Target, a DprA winged helix domain-containing protein from the Terrabacteria group: MKLPNKVITYKESLLAKFPIVLAILKDQEIAVDLLYKKMKSKVDDIGEFMEIMDCLYALGKIELDVKKGVIRYVA

Starting nanobody (both chains are numbered sequentially): QLQLVESGGGLVQAGGSMRLSCAASGTISRSIMGWHRQAPGKQRELVARIISGLMDYDDSVKGRFTISRDNTKNTVYLQMNSLKVEDTAVYYCAAGPLLRGRGPRLTPYWGQGTQVTVSS

Here is the predicted structure of the unmutated complex.
Amino acid sequence: MKLPNKVITYKESLLAKFPIVLAILKDQEIAVDLLYKKMKSKVDDIGEFMEIMDCLYALGKIELDVKKGVIRYVA
Amino acid sequence: QLQLVESGGGLVQAGGSMRLSCAASGTISRSIMGWHRQAPGKQRELVARIISGLMDYDDSVKGRFTISRDNTKNTVYLQMNSLKVEDTAVYYCAAGPLLRGRGPRLTPYWGQGTQVTVSS
Repeated sequence: MKLPNKVITYKESLLAKFPIVLAILKDQEIAVDLLYKKMKSKVDDIGEFMEIMDCLYALGKIELDVKKGVIRYVA
Repeated sequence: QLQLVESGGGLVQAGGSMRLSCAASGTISRSIMGWHRQAPGKQRELVARIISGLMDYDDSVKGRFTISRDNTKNTVYLQMNSLKVEDTAVYYCAAGPLLRGRGPRLTPYWGQGTQVTVSS
């Protein structure tokens, strides 16, 4: 079954934002809420932001340091 | 070590309300906190998560459930309204990166769980 155009466009838009998030994380460890603040103009809402984070985590590209409360890029 | 203790579960009639609490042994202001639930025979699923004041909900509970946080008490709440029989599950408080997975490496902090039973 083919996906609707909106779903395909959303997936393409979502993937395009991965490098933006990773570029921030390559320069610094950052708290999740501060990362969202930096991404706020580039995402539609918190749900999209969290979906990007879920995807990057599943891909093994980020991790969260619970002790420090920061997100870190995984090289 | 962060320890999480849930309370507030029990038996409730469909259409009713219930509030779950999760007391944390340490500061939770920067952690992602959330609630998962596991119905009999089903996989544990994320219900709601909170990052500071930002809240994200599963579609099945939007408009009915509210997650909130009181950092002065190191406590996270789940207010559940308009309860349905399908909300019957063990509810687990969790803390960690993105609350993904069930193992200690992926979600290092879980509570013991509290049973919520919604009867028709």

All structures and outcomes here are model predictions, untested by experiment.

Q: Summarise the binding consequence of the nanobody edit R100D.

A: Reduced predicted binding. In CDR3, R100 forms a salt bridge with target D54. Aspartate would put like charges together, which may explain why the mutant finds no reliable pose. The starting design remains the current lead.

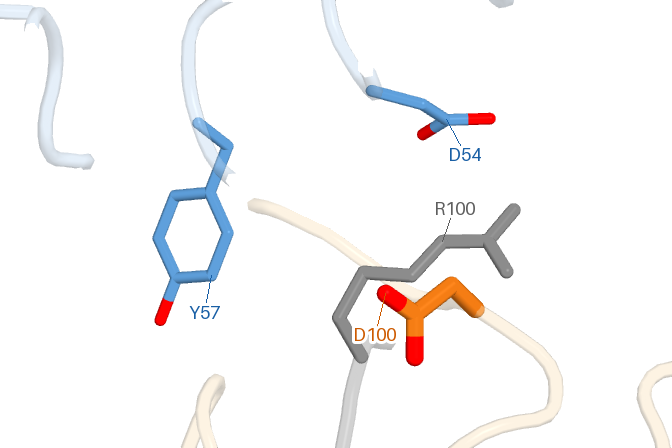
R100D overlaid on the earlier pose, with the old side chain gray, the new one orange, and target D54 and Y57 blue. Dashes in these pictures mark polar contacts in a single prediction; only those that persist from model to model count as bonds in the text.

Q: Any binding benefit from R49T with P108K?

A: None; the pair is a predicted liability. R49 in CDR2 rests against target M50 and pairs with target D54, while P108 in CDR3 has no stable contact. The mutant cannot be placed confidently. Losing the salt bridge is a plausible cause, though neither edit is tested alone.

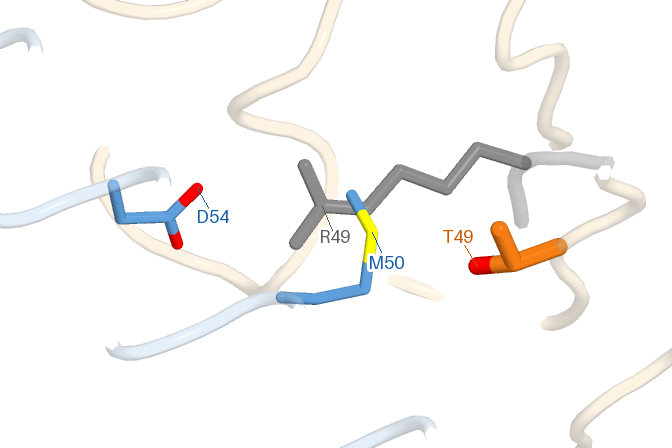
R49T beside target M50 and D54.

Q: Is the P97H, R100D mutant predicted to bind more strongly?

A: No, it is predicted to bind more weakly. P97 in CDR3 lies against target Y57, L64 and V66, and the mutant's pose is uncertain. R100D is already unfavorable alone, so the histidine's effect is unknown.

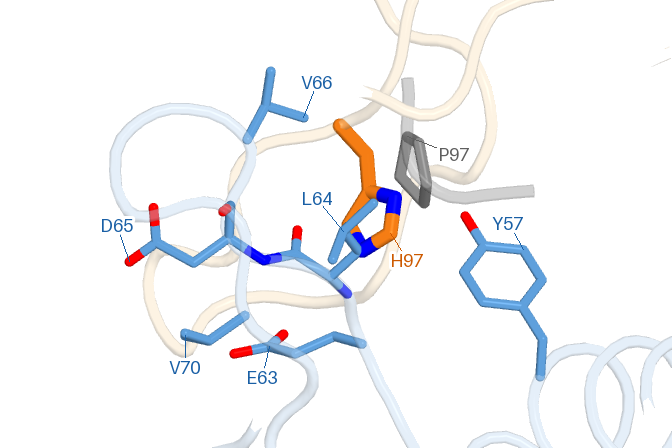
P97H overlaid on the earlier pose near target Y57, L64 and V66.

Q: What do G101V and L106G together do to binding?

A: They enhance predicted binding, and both enter the current lead. In CDR3, V101 touches target D54 where glycine had no steady partner, and position 106 trades packing against target Y57 for a backbone hydrogen bond to it. Binder S31, P104 and R105 also gain contacts with target V66, G60 and E63, respectively. The loop may seat better, through either edit or both.

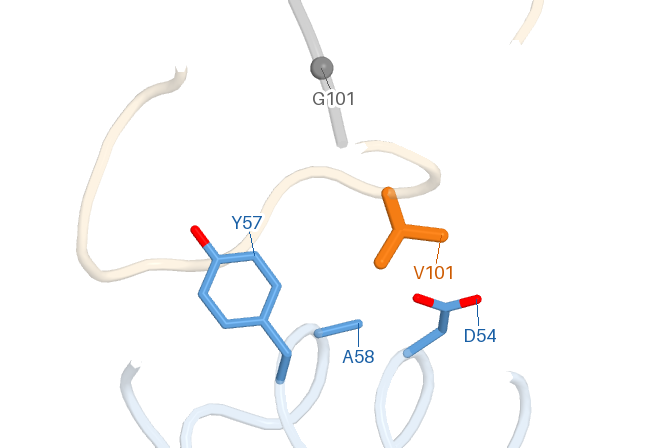
G101V near target D54, Y57 and A58, with the old binder overlaid on the new pose.

Q: Any binding benefit from R105V?

A: None; it carries a predicted cost. This CDR3 position keeps its backbone hydrogen bond to target Y57, and valine adds packing there. But arginine's salt bridge to target E63 and contact with target V74 disappear, suggesting that reach and charge matter.

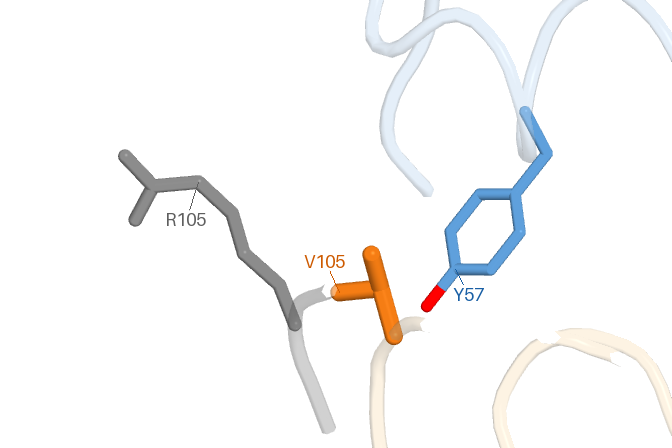
R105V beside target Y57, shown in the new pose.

Q: Is the R49L, D56N mutant expected to bind more strongly?

A: No, its modelled binding is far weaker. Both original CDR2 residues touch target M50, and the mutant has no dependable pose. Leucine could suit methionine but cannot replace the salt bridge to target D54. D56N may share the blame.

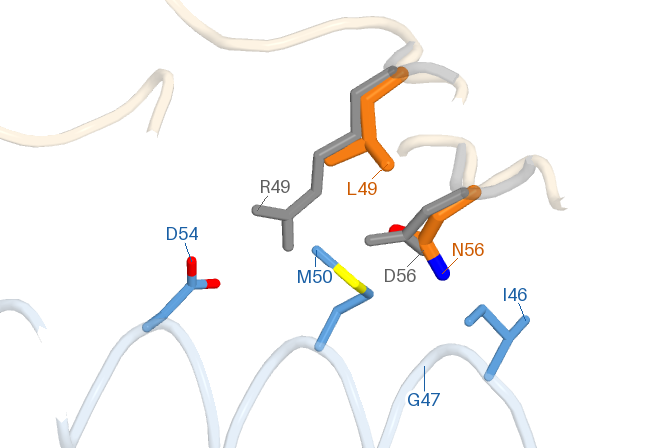
R49L and D56N overlaid on the earlier pose near target I46, M50 and D54.

Q: Summarise the binding consequence of S31I with D56Y.

A: Greatly reduced predicted binding. S31 in CDR1 hydrogen-bonds to the backbone of target V66, which an isoleucine side chain cannot do, and tyrosine adds bulk where D56 meets target M50. Either could explain why the mutant lacks a convincing placement.

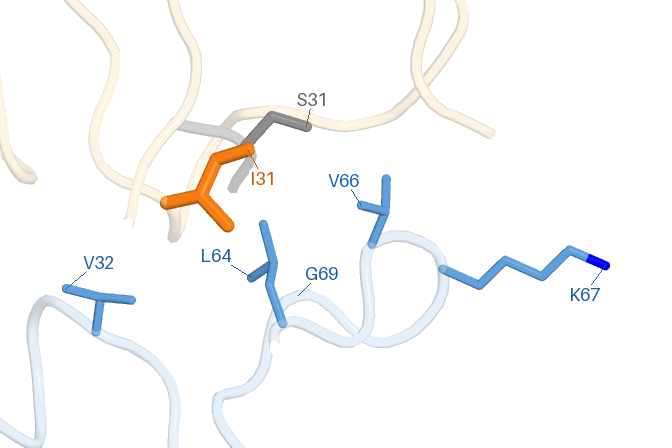
S31I near target V32, L64 and V66.

Q: Does R30W bring any binding benefit?

A: No, it is a predicted liability. R30 in CDR1 hydrogen-bonds to the backbone of target K68, whereas tryptophan lies against target L64. The binder shifts, and its S31 and S52 lose hydrogen bonds to target V66 and D33. New packing apparently fails to compensate.

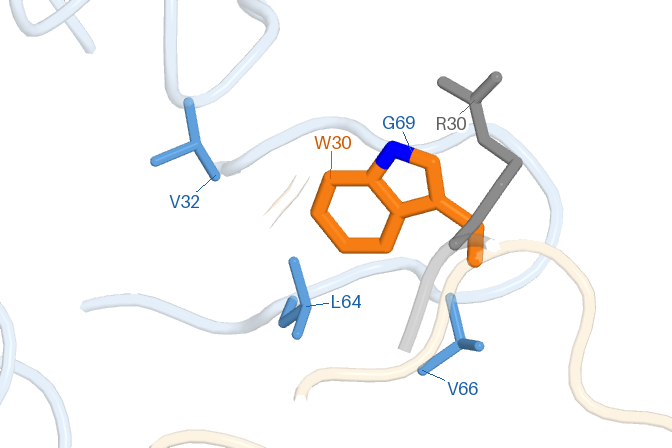
R30W near target V32, L64, V66 and G69, shown in the new pose.

Q: Is the S31Y mutant predicted to bind more strongly?

A: Yes, stronger binding is predicted, and Y31 joins the current lead. Tyrosine replaces the hydrogen bond to target V66 with packing, while binder P97 and Y109 let go of that valine. Neighboring R30 now bonds to the backbone of target K67 and touches target G69. The broad ring and resettled arginine may fit this target loop better.

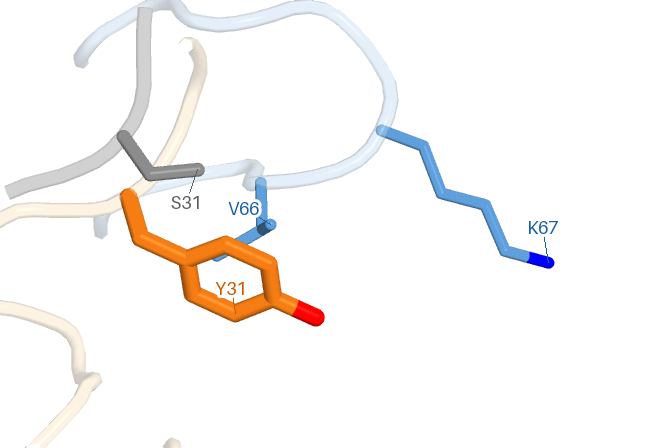
S31Y beside target V66 and K67.

Q: With Y31 in place, what does R30W do to binding?

A: It reduces predicted binding. Tryptophan covers target V66, K68 and G69 but gives up the backbone hydrogen bond to target K67. Both R30W mutants thus suggest that this loop favors arginine's flexible hydrogen-bond donor over a rigid ring.

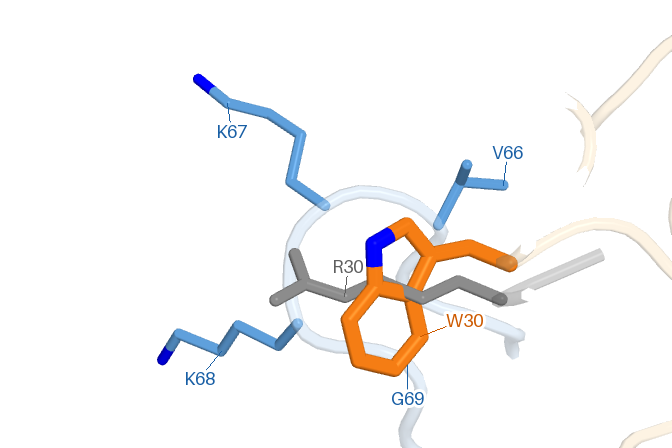
R30W beside target V66, K67, K68 and G69.

Q: Any binding benefit from V101P?

A: None; the predicted loss is large. Valine's contact with target D54 vanishes. Binder P104 leaves target G60, and binder R105 moves its packing from target E63 to Y57. Proline restricts the backbone and may distort CDR3.

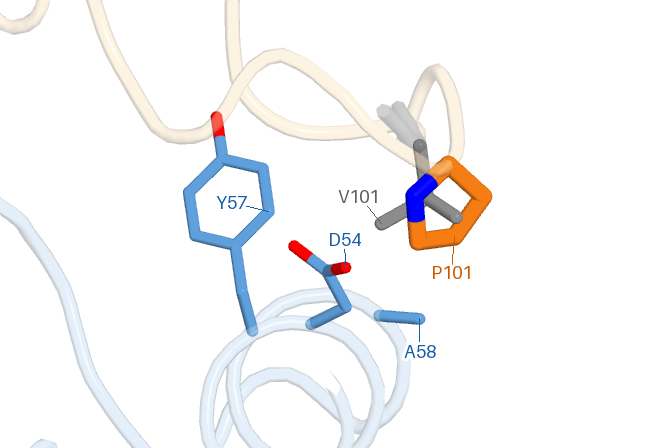
V101P near target D54, Y57 and A58.

Q: Is the G103I mutant expected to bind more strongly?

A: No, it is expected to bind far more weakly. Either residue only grazes target Y57, yet the binder moves. Its L98 loses target M53 and Y57, and its S52 loses the bond to target D33, although its L99 gains target Y57. CDR3 may need glycine's small size or backbone freedom here.

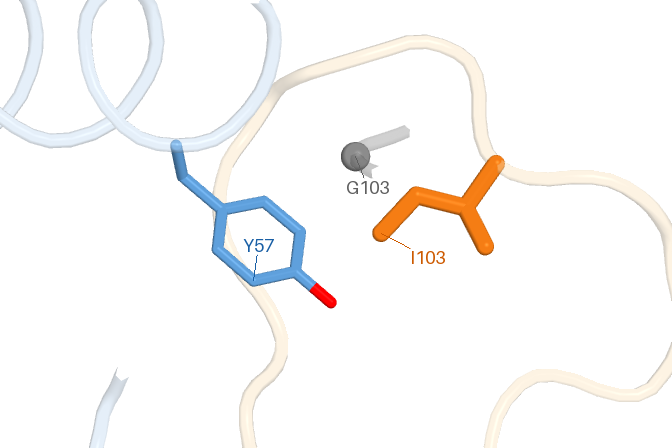
G103I beside target Y57, shown in the new pose.

Q: Summarise the binding consequence of Y31V with P104M.

A: Sharply reduced predicted binding. V31 still touches target V66, but binder R30 loses its bond to target K67. In CDR3, M104 lacks proline's contact with target G60, and R105 no longer pairs with target E63. Both loops suffer, so the cause cannot be assigned to one edit.

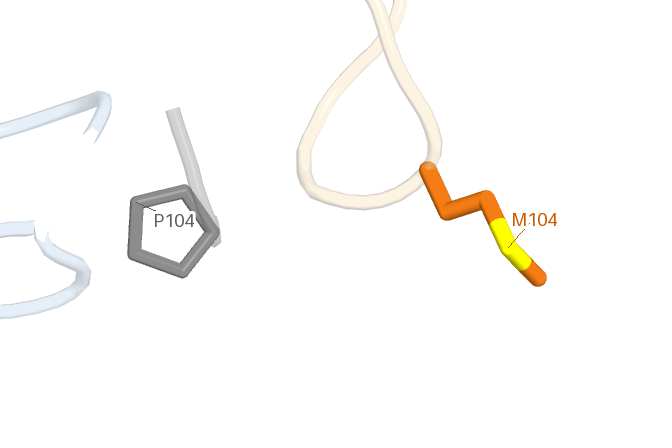
P104M shown in the new pose, with no target residue near enough to draw.

Q: Any binding benefit from I32K with L54N?

A: None; they are a major predicted liability. Binder I32 in CDR1 touches target L64, and binder L54 in CDR2 sits against target D33, Y36 and I46. No trustworthy pose emerges for the mutant, perhaps because charged or polar replacements suit these largely hydrophobic surfaces poorly.

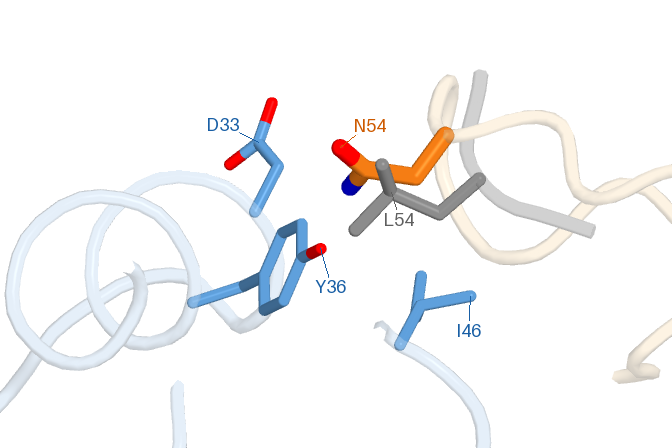
L54N near target D33, Y36 and I46.

Q: Is the I32T, V101L mutant predicted to bind more strongly?

A: Yes, modelled binding improves, and this becomes the current lead. T32 gives up target L64, while the longer L101 touches target A58 instead of D54. Binder R30 gains target V66 and binder L54 gains target F49, though R105 stops packing against target E63. Better hydrophobic fit may outweigh the losses, but neither edit is isolated.

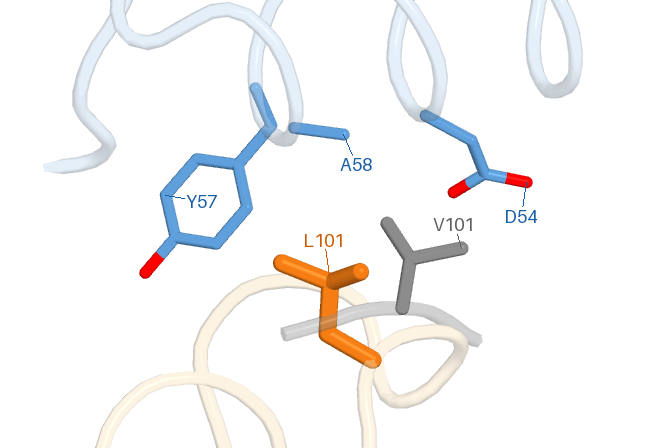
V101L near target D54, Y57 and A58.

Q: What do R100A and G103N together do to binding?

A: They greatly reduce predicted binding. Alanine removes the salt bridge to target D54. Binder R102 forms one instead, but binder R105 loses its backbone bond to target Y57. Position 103 has no lasting contact before or after, so any effect of asparagine probably comes through loop shape.

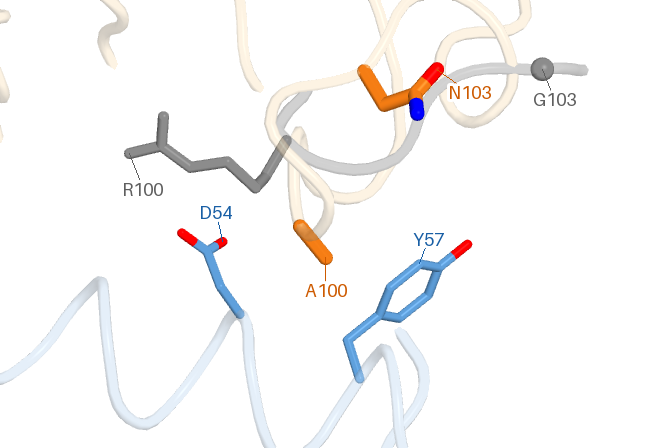
R100A and G103N near target D54 and Y57.

Q: Any binding benefit from R30H with I51R?

A: None; predicted binding falls steeply, and the mutant's placement is unresolved. Histidine may be too short to keep R30's bond to target K67. In CDR2, I51 nestles against target V32 and M50, a nonpolar patch probably ill suited to arginine. Either edit could be responsible.

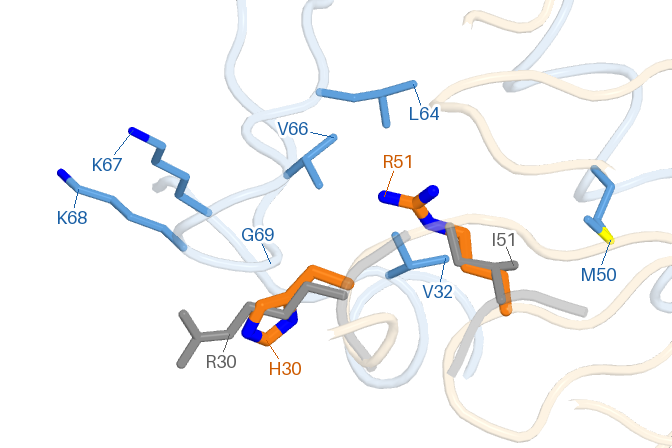
R30H and I51R overlaid on the earlier pose near target V32, M50, V66 and K67.

The best design carries S31Y, I32T, G101L and L106G, and ranks far above the start in the predictions: QLQLVESGGGLVQAGGSMRLSCAASGTISRYTMGWHRQAPGKQRELVARIISGLMDYDDSVKGRFTISRDNTKNTVYLQMNSLKVEDTAVYYCAAGPLLRLRGPRGTPYWGQGTQVTVSS

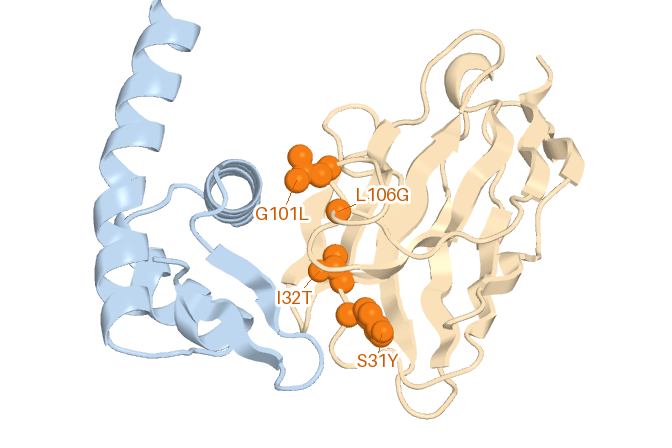
The final complex, with the target pale blue, the binder pale orange, and side chains that differ from the start as orange spheres.

The predictions favor a binder that meets target D54 with positive charge, from R49 and R100, and surrounds it with hydrophobic packing along the target's helices. In CDR2, I51 covers target V32 and M50, and L54 covers target Y36, I46 and F49. Beside them, S52 hydrogen-bonds to target D33 and D56 touches target M50. In CDR3, P97 and L98 lie against target Y57 and L64, with L98 also reaching target M53.

Along the target loop from V66 to G69, the favored binder pair is a long hydrogen-bond donor at 30 and an aromatic ring at 31. CDR3 fares best with an aliphatic residue at 101, glycine at 103, and arginine at 105, whose backbone bonds to target Y57. Binder T32, L101 and G106 are supported only as parts of paired edits.

The predictions argue against removing the arginines that face target D54, putting polar or charged groups on the hydrophobic patches, placing tryptophan at binder position 30, or constraining CDR3 with proline at 101 or a larger residue at 103.